# Designing a minibinder against RimP

The target is ribosome maturation factor RimP from a Spirochaetales bacterium.

Target sequence: MKNSIVNEKIYVETARLLEPLGYKVVDVRTSDHGQSVDIMVIIMVGDREVTVDDCAKAHRMLYPHFSVNEANRDISLEVSTPGIQRSLRDIHEFSLFASKRCRVYDSESGAWIEGFIGDSDGTNVHLHQAKFDDMAEIHETYIIPYERIHKAKLAYAWEDIS

Starting binder sequence: QSFRIEVERKKGDKVVRITTEFGPPGYLHITIRPRPKRASEEDGEMEVRESAEGLDEALEARYRRQKAAAERQVERLIQ

The two are predicted to dock like this:
């Protein structure tokens, strides 16, 4: 996985506008349709659950900014939260989702690994209580470089359902 | 223990939709999607589409709060 989104102009501007509100930006995407552009922003709050009011407040902050930037085009702005089984797109998300359960596909071993996201840096992420799908052994900590992570998803515990 | 609430209103030149989903493992997913109203769309009353399964007392209270918040914000965003 790569770290490419945090340097994009639209991400930087969105994060700057939402930072005083205490909102963190998970992702910003655009779809250009010529005379219109769709903008999708995913937000989170560090120490609590995001509410409808939070999303509405973020939308109110962002819409005028994007309207000015796209003055000759119609814009559609969507503000949302990450969702329960989000596929991670960028390595900065491991920092944002620290302590959350995830599943990663290690391209070298060809195995899925499930664990809790721990410390991360520019090269590696730590997975706590890491379990390979095809093995019973649980590793207290497994360190995996981002270049070996082909896919990563937020996950849920089976026991939380039953 | 899950619920989904979709609140939508079409009025004037706008359509506002708020979707709130809660489900295992306990994550809340919220989407707010205001957009321009199409010429083929007519003004209408607020529409609420909702479903819920297995709510206990605490989760039912949460469901009611999420529904009320979505209704409030749709009315605010629609003008």
């Amino acid at each position: 996985m790569k770290n490419s989104i945090v340097n994009e102009k639209i991400y930087v501007e969105t994060a700057r506008l939402l930072e005083p509100l205490g909102y963190k930006v998970v992702d910003v995407r655009t779809s250009d349709h010529g005379q219109s552009v769709d903008i999708m922003v995913i937000i989170m709050v560090g120490d609590r659950e995001v509410t409808v009011d939070d999303c509405a407040k973020a939308h109110r902050m962002l819409y005028p900014h994007f309207s000015v930037n796209e003055a000759n085009r119609d814009i559609s702005l969507e503000v949302s939260t990450p969702g329960i089984q989000r596929s991670l797109r960028d390595i900065h998300e491991f920092s944002l989702f620290a302590s959350k359960r995830c599943r990663v596909y290690d391209s070298e071993s060809g195995a899925w690994i499930e664990g809790f996201i721990g410390d991360s840096d520019g090269t590696n992420v730590h997975l706590h209580q890491a379990k390979f799908d095809d093995m019973a052994e649980i590793h207290e900590t497994y360190i995996i470089p981002y270049e070996r992570i082909h896919k990563a998803k937020l996950a849920y515990a089976w026991e939380d359902i039953s | 223990q899950s619920f989904r609430i979709e609140v939508e209103r079409k009025k004037g030149d706008k359509v506002v939709r708020i979707t709130t989903e809660f489900g295992p493992p306990g994550y809340l997913h919220i989407t707010i999607r205001p957009r321009p109203k199409r010429a083929s769309e007519e003004d209408g009353e607020m529409e609420v589409r909702e479903s819920a399964e297995g709510l206990d007392e605490a989760l039912e209270a949460r469901y009611r709060r999420q529904k009320a918040a979505a209704e409030r914000q749709v009315e605010r965003l629609i003008q």

Every structure and binding outcome here is predicted, and none is measured.

## Variant 1

Q: What does I to M at position 30, in the binder's third strand, do?

A: Predicted affinity decreases, so the starting design remains the running best. M30 keeps the backbone hydrogen bonds to target T81 and the packing against T51, V52, C55 and T81, and adds V50. Branched isoleucine may fit this patch better than flexible methionine, despite its shorter reach.

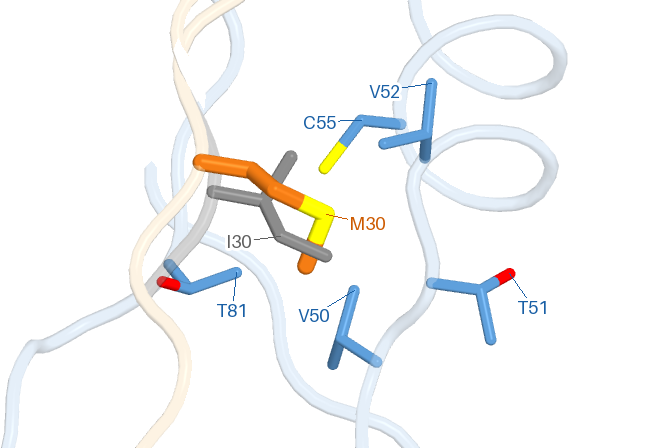
I to M at position 30, with the old side chain gray, the new one orange, and target V50, T51, V52, C55 and T81 blue. In every panel, a dashed line is a polar contact in that particular model; the text follows the consensus of the predictions, so the two can differ.

## Variant 2

Q: How does P to D at position 25, in a binder loop, fare?

A: It underperforms in silico and is dropped. P25 rests against target Y156, whereas D25 rests against I84. A charged side chain probably suits this hydrophobic surface poorly.

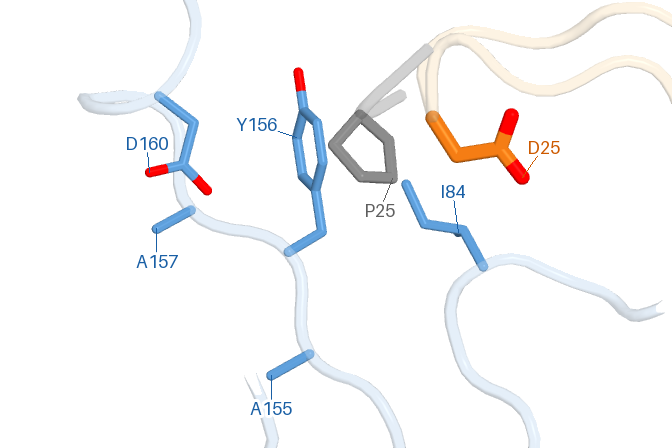
P to D at position 25, with target I84, Y156 and A157.

## Variant 3

Q: What follows from P to S at position 36, in the binder's third strand?

A: Predicted affinity is about the same, and proline stays. P36 only grazes target I75, and S36 makes no lasting contact. Binder P34 gains a backbone hydrogen bond to target S76, without evident benefit.

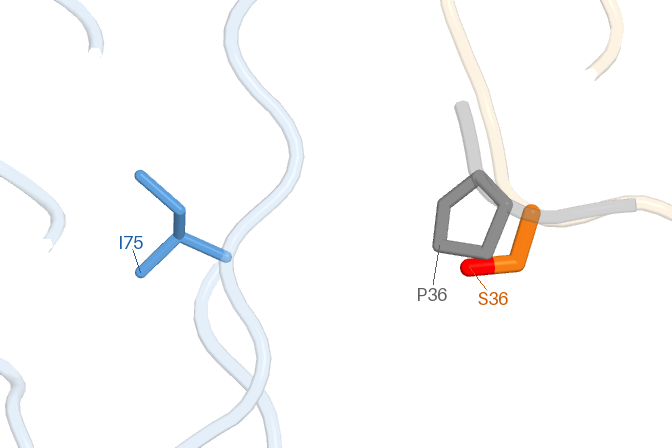
P to S at position 36, with target I75.

## Variant 4

Q: In the binder's helix, what is the effect of R to V at position 76?

A: The model finds binding about as likely, so the edit is not kept. R76 lies near target R60, another positive charge, while V76 just brushes it. Any repulsion that valine relieves seems minor.

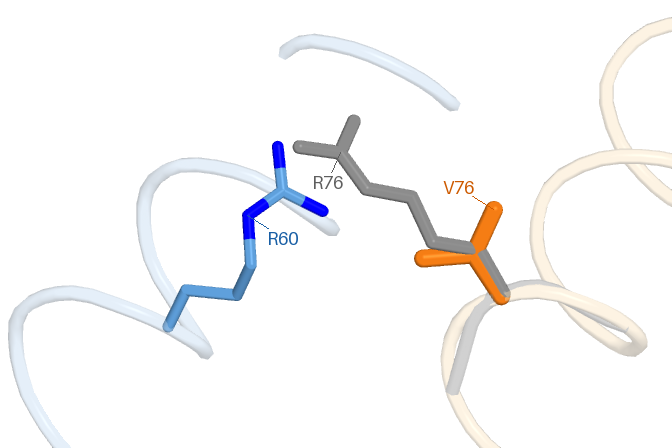
R to V at position 76, with target R60.

## Variant 5

Q: How does T to I at position 31, in the binder's third strand, compare with the running best?

A: The two are about level in silico, and threonine stays. Both residues lie against target E78 and S80. Their shared branched shape, well suited to strands, may matter more than threonine's hydroxyl.

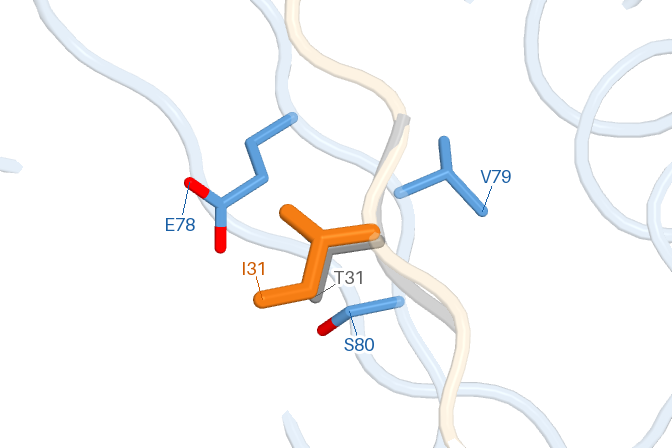
T to I at position 31, with target E78, V79 and S80.

## Variant 6

Q: What happens with P to F at position 25, in the binder loop?

A: Predicted affinity increases, and this variant becomes the running best. Where proline meets only target Y156, F25 nestles against I84, Y156, A157, W158 and I161. The large aromatic ring probably buries hydrophobic surface that proline cannot reach.

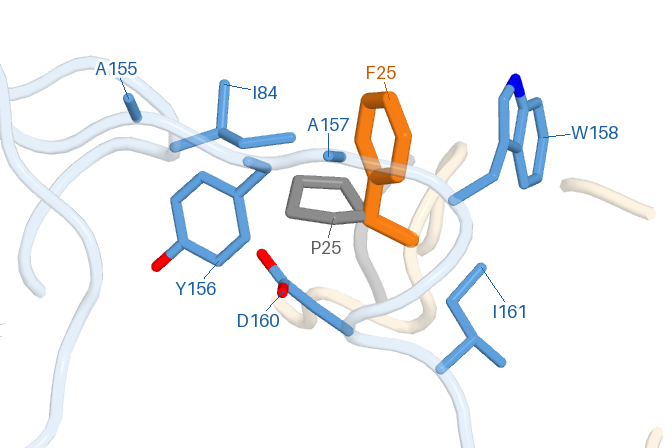
P to F at position 25, with target I84, Y156, A157, W158 and I161.

## Variant 7

Q: What does H to L at position 29, in the binder's third strand, do?

A: The variant is less likely to bind, by the model, and is set aside. H29 presses against target T81 and hydrogen bonds to its backbone, while L29 only skims T81, P82 and G83. A wholly nonpolar side chain may be a poor neighbor for these polar backbone groups.

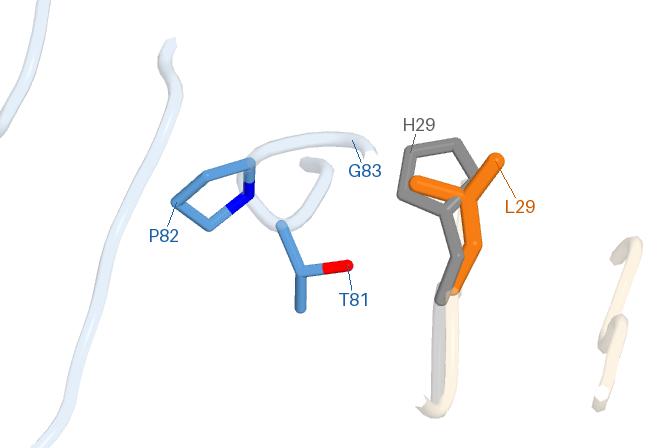
H to L at position 29, with target T81, P82 and G83.

## Variant 8

Q: How does F to S at position 25, in the binder loop, fare?

A: It underperforms the running best in silico, so F25 stays. Serine still meets target I84 and Y156 but loses A157, W158 and I161, and is probably too small and polar to cover the patch. Packing against target T81 also shifts from binder H29 to I30.

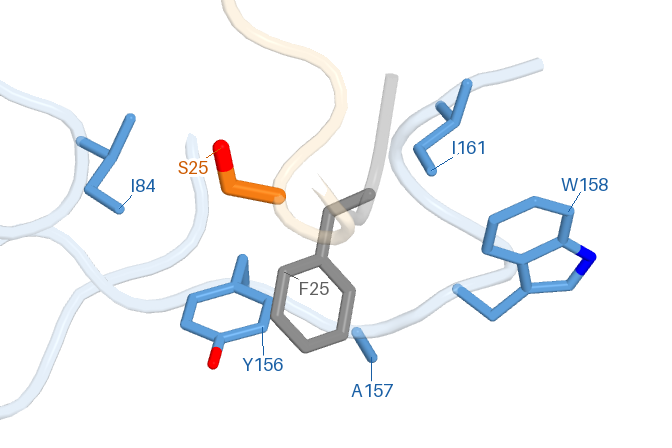
F to S at position 25, with target I84, Y156, A157, W158 and I161.

## Variant 9

Q: What comes of Q to L at position 73, in the binder's helix?

A: Predicted affinity decreases sharply, and the edit is discarded. Leucine preserves the packing against target V52 and A56 but loses glutamine's hydrogen bonds to D53 and R60. Binder R72 also loses its salt bridge to target D53, and binder I18 its contact with V52. Leaving D53 without these polar partners plausibly explains much of the cost.

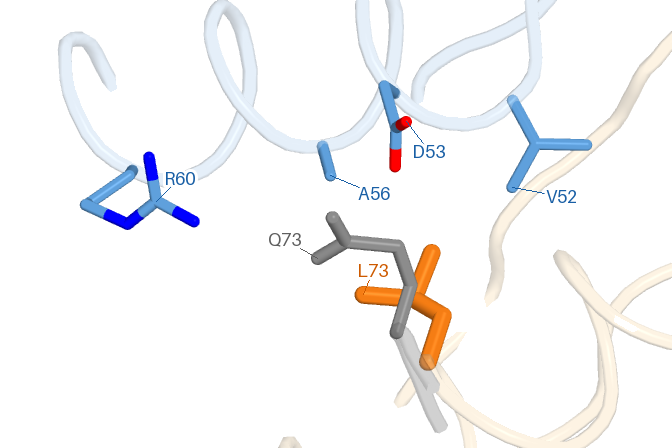
Q to L at position 73, with target V52, D53, A56 and R60.

## Variant 10

Q: What is the effect of R to H at position 62, also in the helix?

A: The model makes binding far less likely, so arginine stays. R62 forms a salt bridge with target E49, which H62 scarcely reaches. Shorter and mostly uncharged, histidine apparently cannot replace that pairing.

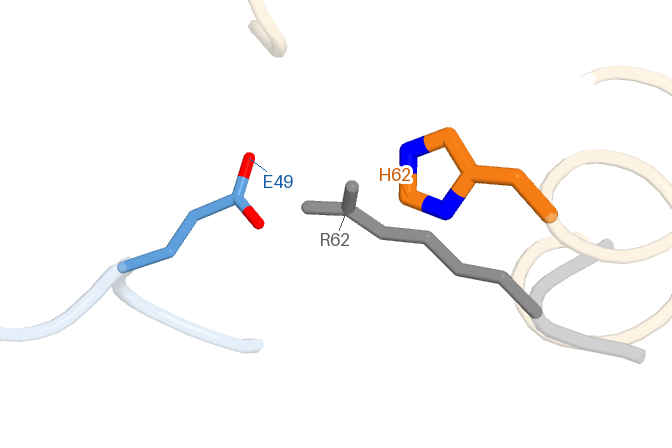
R to H at position 62, with target E49.

## Variant 11

Q: How does F to N at position 25, in the binder loop, compare?

A: Predicted affinity decreases, and F25 is retained. Like serine, asparagine touches target I84 and Y156 but gives up A157, W158 and I161. This again suggests a preference for a large hydrophobic side chain.

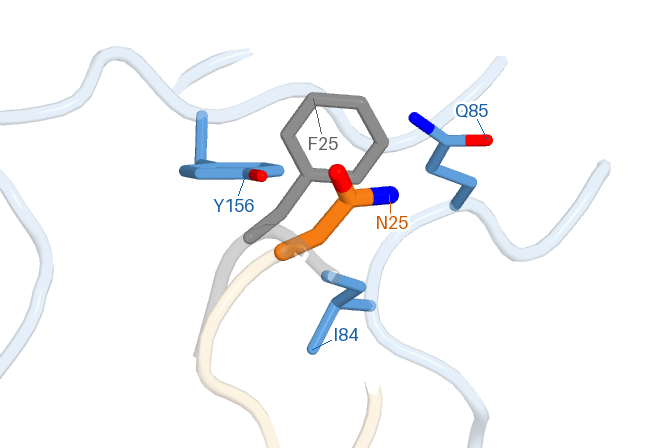
F to N at position 25, with the old binder overlaid on the new pose and target I84, Q85 and Y156.

## Variant 12

Q: What follows from Y to F at position 27, in the binder's third strand?

A: Little changes in silico, and tyrosine stays. Y27 lies against target I84, and F27 meets P82, G83 and Y156 as well. The added contacts bring no clear gain, and the hydroxyl appears dispensable.

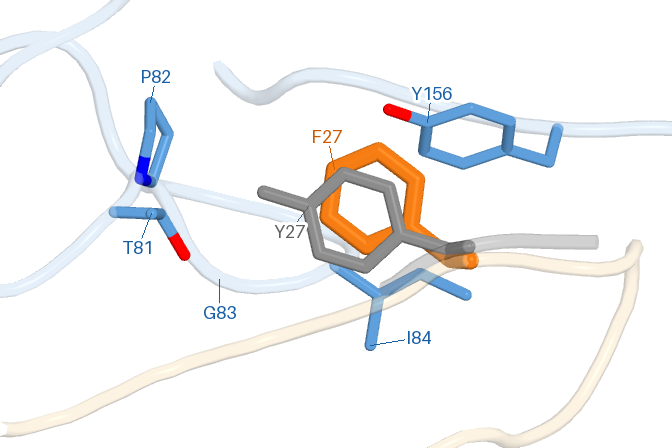
Y to F at position 27, with target P82, G83, I84 and Y156.

## Variant 13

Q: What does P to T at position 34, in the same strand, do?

A: It outperforms the running best in silico and is carried forward with F25. P34 leans on target H59, with a backbone hydrogen bond to S76. T34 hydrogen bonds to H59, packs against Y63 and pairs backbone to backbone with L77. Threonine has a hydroxyl and the backbone NH that proline lacks, so it probably helps by extending the strand pairing and engaging H59.

Nearby, binder K14 gains contact with target Y63, and binder I32 with H59. Binder R33 trades its salt bridge with target E78 for a hydrogen bond to S76.

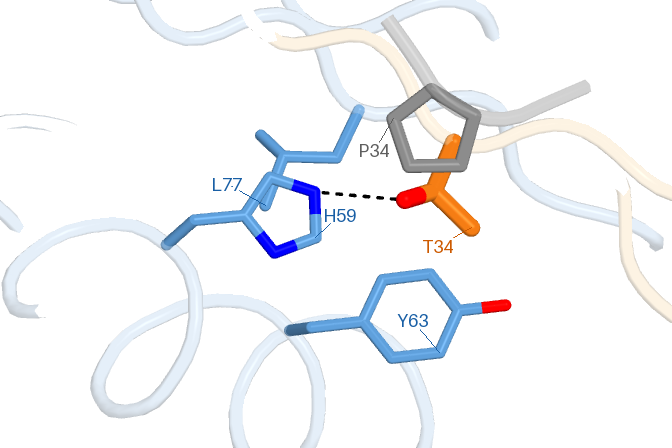
P to T at position 34, with target H59, Y63 and L77.

## Variant 14

Q: How does H to S at position 29, in the binder's third strand, fare?

A: Predicted affinity holds about steady, and histidine stays. S29 loses the hydrogen bond to the backbone of target T81 and only brushes that residue. The bond therefore seems optional, and leucine's earlier cost may reflect its nonpolar bulk, although that variant also lacks T34.

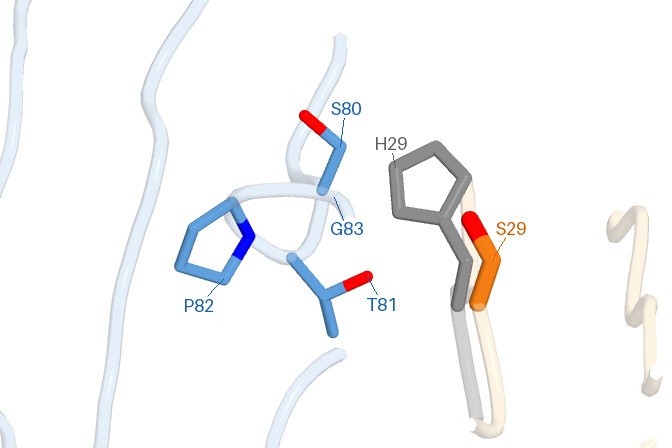
H to S at position 29, with target S80, T81, P82 and G83.

## Variant 15

Q: What happens with L to M at position 77, in the binder's helix?

A: Binding is about as likely, by the model, and the edit is not adopted. The side chain moves from target R60 to H59, while binder K14 loses contact with target Y63. These shifts seem to matter little overall.

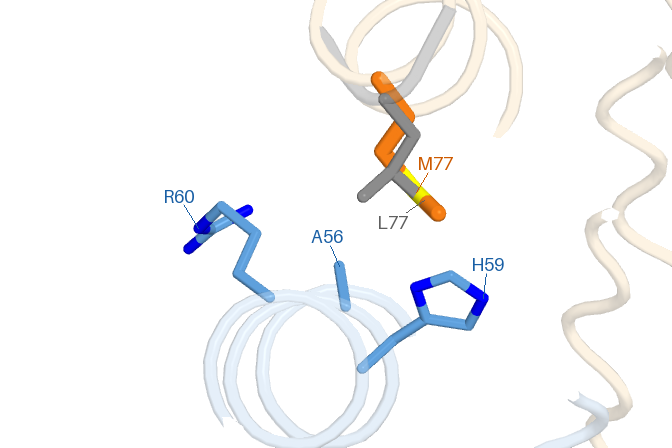
L to M at binder position 77, with target A56, H59 and R60.

## Variant 16

Q: What about L to R at position 77 of the binder?

A: It roughly matches the running best in silico, so leucine stays. Arginine lies against target H59 and Y63 instead of R60. Binder I32 gains contact with target V79, and binder R76 with R60. The extra contacts yield no clear advantage, and the position appears tolerant of long side chains.

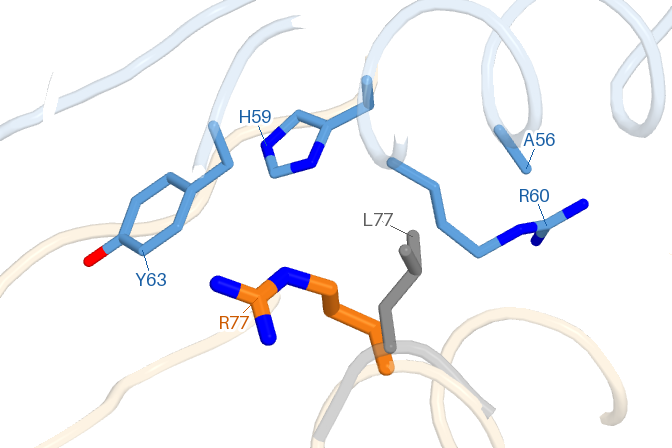
L to R at binder position 77, with target H59, R60 and Y63.

## Variant 17

Q: What comes of Q to W at position 73, in the binder's helix?

A: Predicted affinity barely moves, and glutamine stays. W73 keeps a hydrogen bond to target D53 and packs against D53, A56, K57 and R60, giving up the V52 contact and the R60 hydrogen bond. Binder I18 also leaves V52, and binder R76 is no longer close to R60. Compared with leucine, this suggests that a partner for D53 is what matters, though broader packing may offset the losses.

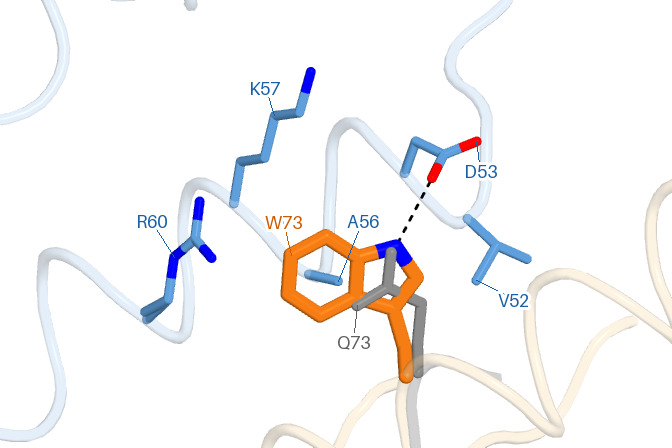
Q to W at position 73, with target V52, D53, A56, K57 and R60.

## Variant 18

Q: How does A to I at position 69, in the same helix, compare?

A: The model sees little difference, and alanine stays. Either residue contacts target V52, and binder I30 gains contact with target T81. The larger side chain finds no new partner, which may be why it adds little.

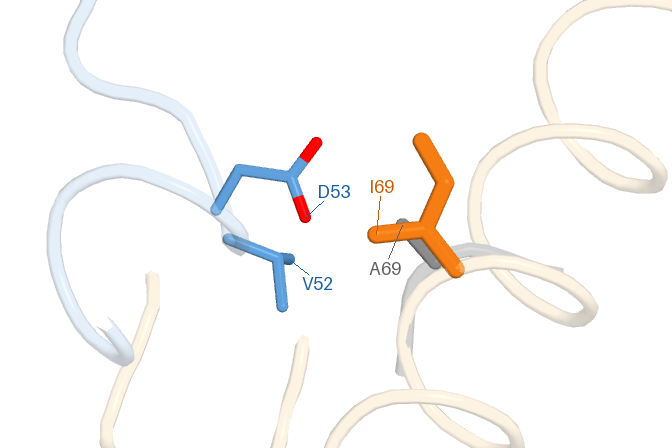
A to I at position 69, with target V52 and D53.

## The overall best design

The best design is variant 13, which combines P to F at position 25 with P to T at position 34. It far outperforms the start in silico, and its interface is predicted with confidence.

Final binder sequence: QSFRIEVERKKGDKVVRITTEFGPFGYLHITIRTRPKRASEEDGEMEVRESAEGLDEALEARYRRQKAAAERQVERLIQ

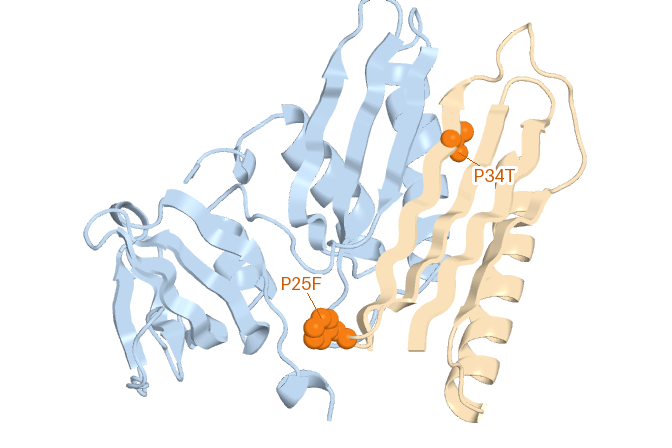
The final complex, with the target pale blue, the binder pale orange and the side chains that differ from the start as orange spheres.

## What this target wants from a binder

The predictions favor a binder strand whose positions 30, 32 and 34 pair with the backbone of target T81, V79 and L77. They prefer isoleucine to methionine at 30, against target V52 and C55, and threonine to proline at 34, where it offers both backbone and side-chain hydrogen bonds.

At binder position 25, they favor a large hydrophobic ring covering target I84, Y156, A157, W158 and I161. On the binder's helix, they favor arginine at 62 to pair with target E49 and a hydrogen bond donor at 73 for target D53.

The edits to avoid most, by the model, are those that remove these two polar contacts. Small polar or acidic residues at 25 and leucine at 29 are also disfavored. Binder positions 27, 31, 36, 69, 76 and 77 tolerate the edits tried, but extra contacts there do not by themselves increase predicted affinity.